Redesigning a minibinder for a ribonuclease P protein

The target is the ribonuclease P protein component from a Bacteroidales bacterium.

Target sequence: MINTNREERYKFTKAERVAGAKRVDAIFSSGESFISYPLRIVYLQHEQSLLPRCSILVTVPKKRIKKAVHRNRIKRLVRESFRLNKKLVNEIELCNQSLDIAFIYVKDTVSDYKEIQKAMHKALKQIAIRTQKREESEQAK

Starting binder sequence: QEVDLSEKEIQKLINEALDGAEDPKNYDYYKSVLDILKKSKNKSKFIDLKIDVLDDILDDVKEQ

Structure prediction before any mutation:
């Protein structure tokens, strides 16, 4: 009986979800943005009083991908690629404050998993670099 | 036709919609808000991204 996978997914998914208008507004109003094609990344570093974590929001705009089944497939691939890069995510969480990350799909066709995985890996590396540089600058003051 | 809303009005509408759109009881209302927001002028890049998020939430709610 394999019940542990379901409970682990539930806990992991809840902790990793960005929810609420204030959090979404903060990301897009104050976050830093860059492209890791086919993804646009907008991320915001928080000083949370609880456990540090990376929480994500995934959006596939209707203007880019018309069919819902394709949009849902892309969302699943993006979420899976994020989970597979958990080692990088853990490094960000341990060395930096909590992050909220938006992944926005900006391609007009469906990407395969390999393309999304490469984009995710590059995105998480770039976030790690940018958040580490920010931390060093603030400590040097 | 485009709707002439100020940036402050657009931000208020989109943020209220992001708070309420996950509740299926509010679907018809926030779908109409989305349509208004899509017609508005003078949107910043990040407002457009928030509109895309709202559109995605409403699609997910509709499919449930």
């Amino acid at each position: 009986m394999i019940n542990t996978n379901r409970e682990e997914r539930y806990k992991f998914t809840k902790a990793e979800r960005v929810a609420g208008a204030k959090r979404v507004d903060a990301i897009f109003s104050s976050g830093e943005s860059f492209i890791s094609y086919p993804l646009r990344i907008v991320y915001l570093q928080h000083e949370q009083s609880l456990l540090p974590r990376c929480s994500i929001l995934v959006t596939v705009p209707k203007k880019r991908i018309k069919k819902a089944v394709h949009r849902n497939r892309i969302k699943r691939l993006v979420r899976e690629s994020f989970r597979l890069n958990k080692k990088l995510v853990n490094e960000i969480e341990l060395c930096n404050q909590s992050l909220d990350i938006a992944f926005i799909y900006v391609k007009d066709t469906v990407s395969d998993y390999k393309e999304i995985q490469k984009a995710m890996h590059k995105a998480l590396k770039q976030i790690a670099i940018r958040t580490q540089k920010r931390e060093e600058s603030e400590q040097a003051k | 036709q485009e709707v002439d809303l100020s940036e402050k009005e657009i931000q208020k509408l989109i943020n209220e919609a992001l708070d309420g759109a996950e509740d299926p009881k509010n679907y018809d209302y926030y779908k109409s808000v989305l349509d208004i927001l899509k017609k508005s002028k003078n949107k910043s890049k990040f407002i457009d991204l928030k509109i895309d998020v709202l559109d995605d939430i409403l699609d997910d709610v509709k499919e449930q």

All structures and outcomes here are computed, so a prediction rather than an assay decides each answer.

Problem: The starting design is the first reference. Pick the word for its predicted binding after Glu22Lys and Asp59Glu: stronger or weaker?

Solution: Weaker. In the reference, loop residue Glu22 has no consistent partner, while Asp59, on helix 3, forms salt bridges with the target's Lys62 and Arg71. One change reverses a charge and the other lengthens an acidic side chain. The variant cannot be placed reliably on the target, and neither change can be blamed alone.

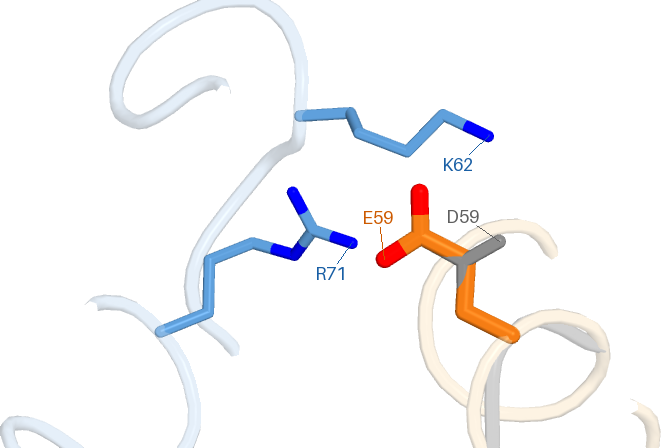
Asp59Glu is overlaid on the earlier pose near target Lys62 and Arg71, with the old side chain gray, the new one orange and target residues blue. The close-ups each come from a single predicted structure, whose polar contacts are dashed; the discussion ignores those that don't recur across predictions.

Problem: Is Val53Gln a predicted upgrade over the reference for binding?

Solution: No, it is a predicted downgrade. Val53, on helix 3, rests against the target's Phe28 and Leu57. The variant yields no dependable complex, possibly because glutamine's longer, polar side chain is a poor match for this hydrophobic patch.

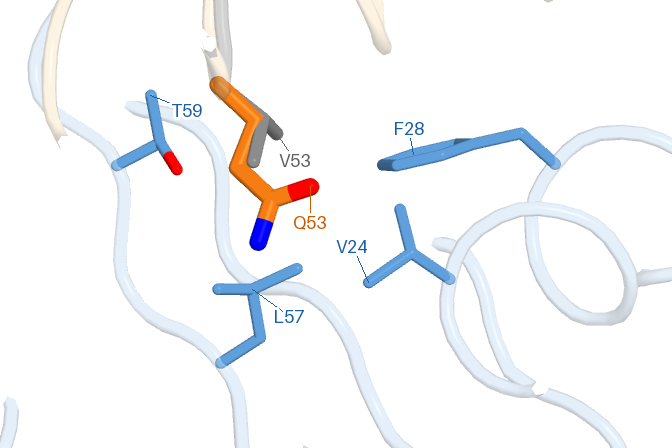
Val53Gln is overlaid on the earlier pose among target Val24, Phe28, Leu57 and Thr59.

Problem: Would the Glu22Asp variant be expected to bind more weakly than the reference, or more strongly?

Solution: Probably neither; the predictions are roughly equal. Glutamate in this binder loop has no lasting contact, and the shorter aspartate only grazes the target's Arg17 and Ala19. Keeping the charge at such a peripheral site seems to disturb little. Glu22 stays.

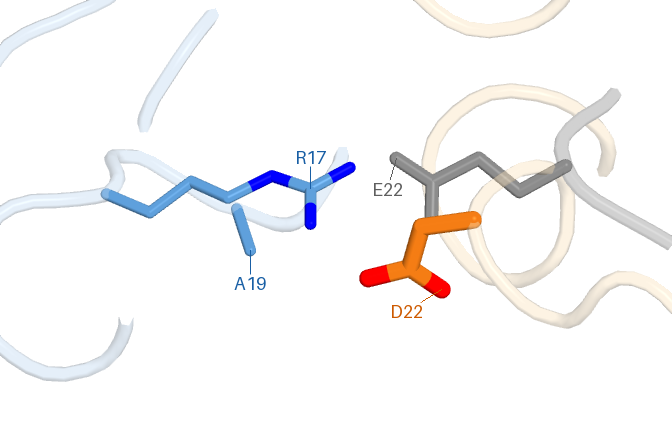
Glu22Asp is shown beside target Arg17 and Ala19.

Problem: Estimate whether Phe46Ala improves, impairs or maintains predicted binding.

Solution: It likely maintains it. The ring of Phe46, on helix 3, lies against the target's Phe28, whereas alanine has no regular partner. The binder's Lys45 also ceases to sit near the like-charged target Arg40, so reduced repulsion may offset the lost packing. The starting design remains the reference.

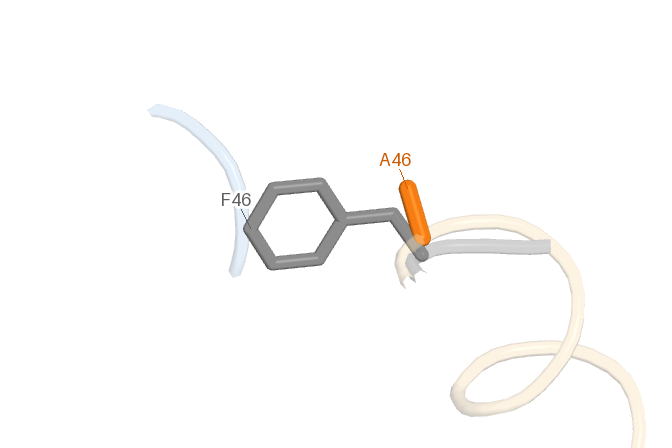
Phe46Ala is shown with the old binder overlaid on the new pose and no target residue close enough to draw.

Problem: Is modelled binding to the target enhanced by Asp56Ser?

Solution: Yes, greatly. Asp56, on helix 3, forms a salt bridge with the target's Lys75. Serine keeps that partner through hydrogen bonds, and also hydrogen-bonds to the backbone of target Val58 and packs against Thr59. Its small hydroxyl side chain probably fits closer to this strand than a carboxylate can.

Elsewhere, binder Glu22 gains a salt bridge with target Arg17 and Phe46 reaches target Ser29, while Val53 leaves target Leu57. Binder Lys45 moves away from target Arg40, although Lys38 now approaches the like-charged target Lys62. Asp56Ser is carried forward into the reference.

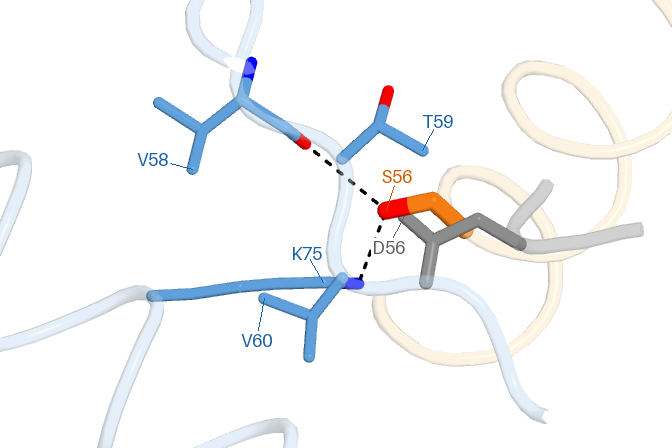
Asp56Ser is shown with target Val58, Thr59, Val60 and Lys75.

Problem: Pick the word for predicted binding with Leu49Gly and Lys50Tyr together: stronger or weaker?

Solution: Much weaker. On helix 3 of the reference, Leu49 leans on the target's Phe28 and Lys50 pairs with its Asp25. The variant has no trustworthy bound structure. Glycine removes a hydrophobic side chain and may loosen the helix, while tyrosine removes the charge needed for the salt bridge. Either or both could be responsible.

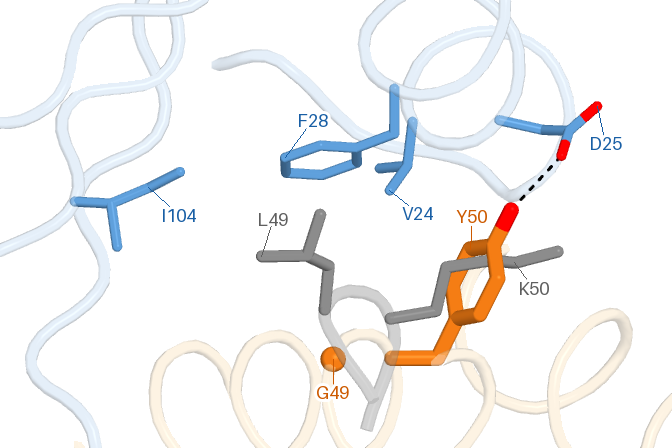
Leu49Gly and Lys50Tyr are shown with target Val24, Asp25, Phe28 and Ile104.

Problem: Is Glu2His an upgrade over the reference for computed binding?

Solution: No, it is a sideways move. Position 2 lies in a loop at the start of the binder, where neither glutamate nor histidine engages the target consistently. That probably explains why losing the charge matters so little. Glu2 stays.

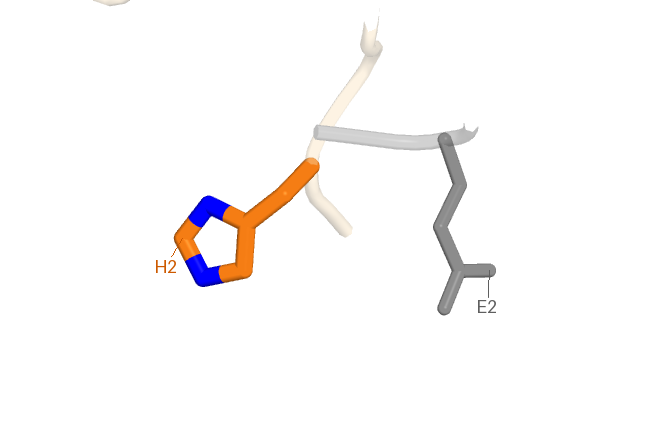
Glu2His is shown with the old binder overlaid on the new pose and no target residue near enough to draw.

Problem: Would a variant with Leu18Ala and Asp59Glu be expected to bind more weakly than the reference, or more strongly?

Solution: Far more weakly, the prediction suggests. Leu18, on helix 1, covers the target's Ala21 and Val24, and Asp59 forms a salt bridge with its Arg71. The variant's placement is too uncertain to show new contacts. Alanine may be too short for the hydrophobic patch, and glutamate may misplace the charge. Asp59Glu has now appeared in two losing pairs, which casts suspicion on it without isolating its effect.

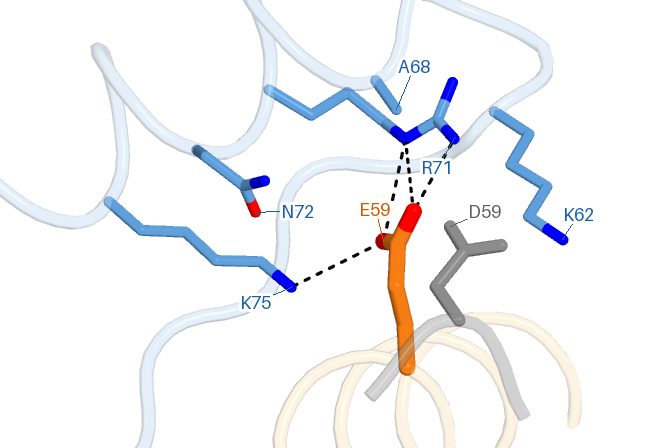
Asp59Glu is shown with target Lys62, Ala68, Arg71, Asn72 and Lys75.

Problem: Estimate whether Phe46Ile improves, impairs or maintains modelled binding.

Solution: It likely improves it. Phe46 spreads across the target's Asp25, Phe28 and Ser29. Isoleucine keeps only Phe28, and binder Val53 gains packing against target Thr59. A more compact hydrophobic side chain may let helix 3 settle better, and the earlier tolerance of alanine also suggests the ring is dispensable. Phe46Ile joins Asp56Ser in the reference.

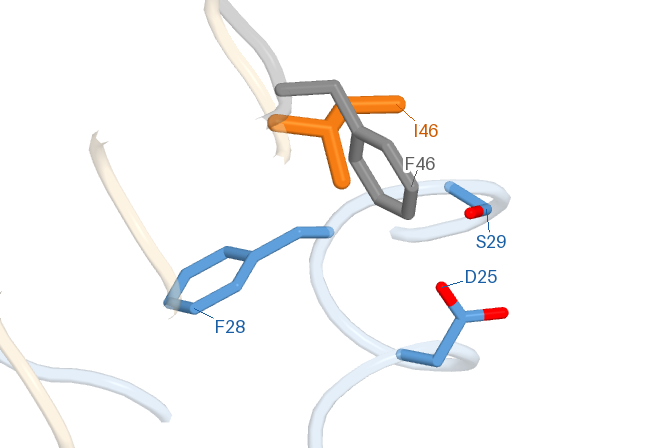
Phe46Ile is shown with target Asp25, Phe28 and Ser29.

Problem: Is predicted binding to the target enhanced by Ile46Gly?

Solution: No, it is sharply diminished. Glycine gives up isoleucine's contact with the target's Phe28, and binder Val53 loses target Thr59. Lost packing may not be the whole explanation, since alanine also lacks the Phe28 contact and is tolerated in the starting design. Glycine's flexibility plausibly adds a cost by destabilizing helix 3.

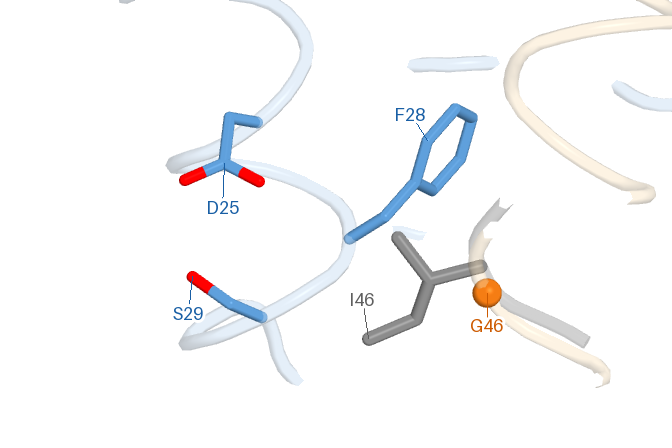
Ile46Gly is shown with target Asp25, Phe28 and Ser29.

Problem: Pick the word for computed binding with Glu22Trp and Asp52Arg: stronger or weaker?

Solution: Weaker, by a wide margin. In the binder's loop, tryptophan lies against the target's Arg17 but cannot keep Glu22's salt bridge to it. On helix 3, Asp52 packs against target Pro61, whereas arginine brings a positive charge near target Lys63. Binder Val53 also loses target Thr59. Repulsion from this lysine-bearing loop is a plausible cause, although the trial does not separate the changes.

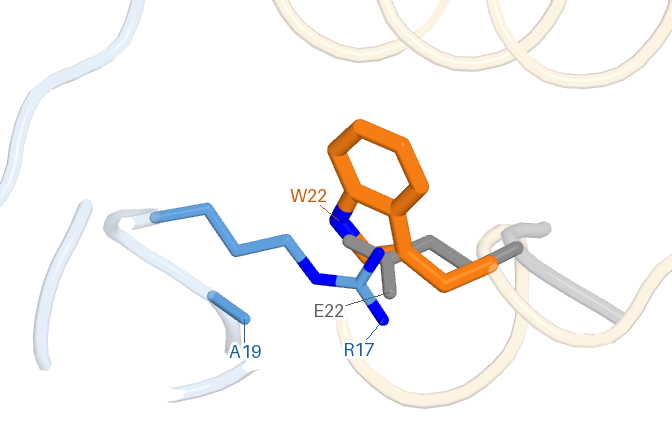
Glu22Trp is shown beside target Arg17 and Ala19.

Problem: Are Glu22Asp and Asp55Glu together a predicted upgrade over the reference?

Solution: No, they amount to a sideways move. Shortening Glu22 loses its salt bridge with the target's Arg17. Lengthening Asp55, on helix 3, preserves packing against target Lys62 but loses that salt bridge too. Both pairings appear dispensable, perhaps because water competes for them. Neither change is kept.

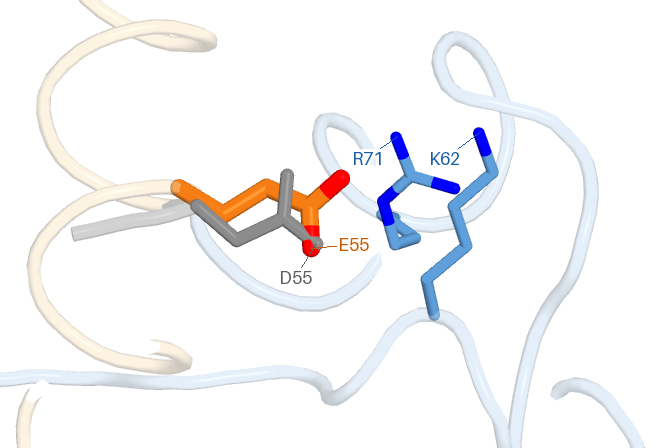
Asp55Glu is shown with target Lys62 and Arg71.

Problem: Would the Leu13Met variant be expected to bind more weakly than the reference, or more strongly?

Solution: Probably neither; they come out about level. Position 13, on helix 1, makes no sustained contact with the target as either residue, and methionine presumably fills leucine's hydrophobic role within the binder. Leu13 stays.

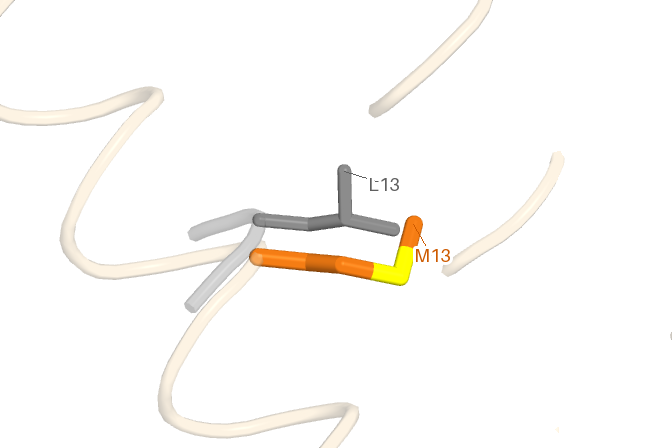
Leu13Met is shown with no target residue close enough to draw.

Problem: Estimate whether Leu49Val with Asp52Phe improves, impairs or maintains predicted binding.

Solution: It likely impairs it severely. On helix 3, valine still meets the target's Phe28, as Leu49 does. Phenylalanine loses Asp52's contact with target Pro61 and only brushes Thr59 and Lys63, while binder Val53 parts from target Thr59. A bulky, uncharged ring may fit poorly beside this basic loop, but valine's shorter reach and lower helix preference could also contribute.

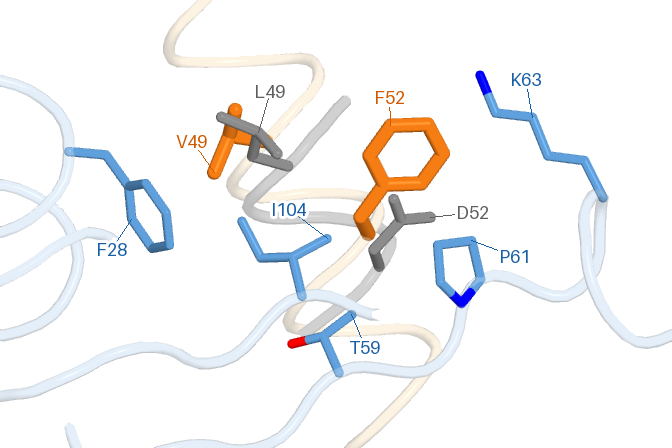
Leu49Val and Asp52Phe are shown with target Phe28, Thr59, Pro61, Lys63 and Ile104.

Problem: Is modelled binding to the target enhanced by Lys45Glu with Asp55Gln?

Solution: Yes, it is enhanced. Both sit on helix 3. Lys45 has no settled partner in the reference, but glutamate forms a salt bridge with the target's Arg40. Glutamine gives up Asp55's packing and salt bridge with target Lys62, merely skimming that residue and Arg71. The new charge pairing is an appealing explanation, but neither change is tested alone. Both are carried forward into the reference.

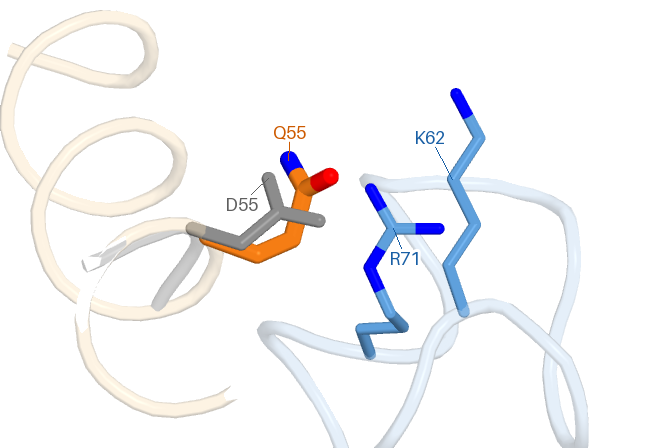
Asp55Gln is shown with target Lys62 and Arg71.

Problem: Pick the word for the Asp59Tyr variant's predicted binding: stronger or weaker?

Solution: Much weaker. Tyrosine trades Asp59's salt bridge with the target's Arg71 for packing and a hydrogen bond with its Asn72. Binder Leu49 gains contact with target Ile104, but Ser56 loses its backbone-mediated hydrogen bonds with target Val58 and Lys75. The large ring may shift helix 3, and the new contacts apparently do not repay the losses.

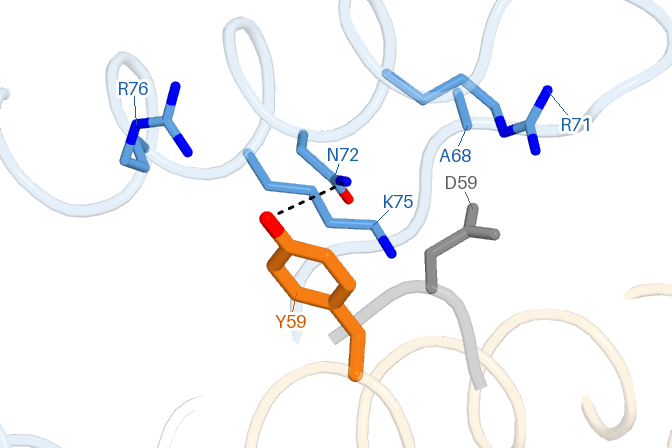
Asp59Tyr is shown with target Ala68, Arg71, Asn72, Lys75 and Arg76.

The best design overall carries Lys45Glu, Phe46Ile, Asp55Gln and Asp56Ser. It is predicted to bind far better than the starting design, and its interface is modelled with confidence.

Final binder sequence: QEVDLSEKEIQKLINEALDGAEDPKNYDYYKSVLDILKKSKNKSEIIDLKIDVLQSILDDVKEQ

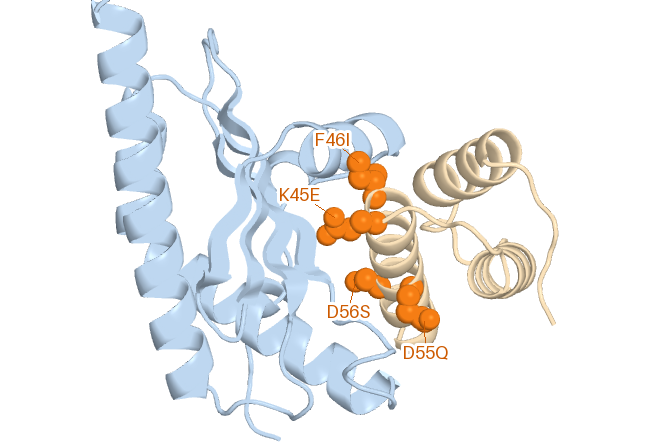
The whole final complex is shown with the target pale blue, the binder pale orange and the side chains that differ from the start as orange spheres.

The predictions favor a binder whose helix 3 lays hydrophobic side chains, Ile46, Leu49 and Val53, around the target's Phe28. On helix 1, Leu18 covers target Ala21 and Val24, and Asp19 hydrogen-bonds to the backbone of Ala21. The clearest single gain comes from a small hydrogen-bonding residue, Ser56, beside target Val58, Thr59 and Lys75.

Around this center, the favored design complements the target's charges. Binder Glu45 meets target Arg40, Asp59 meets Arg71, Asp60 meets Lys75 and Arg79, and Glu63 meets Arg76, while binder Lys50 answers the target's Asp25. The roles of Asp19, Asp60 and Glu63 rest on modelled contacts alone, and the salt bridges from binder positions 22 and 55 appear optional.

The predictions argue against glycine at binder position 46, glutamine at 53 and tyrosine at 59. With less certainty, because the changes come in pairs, they also discourage shrinking Leu18 or Leu49, removing the charge of Lys50, lengthening Asp59, and placing a bulky or positive side chain at 52.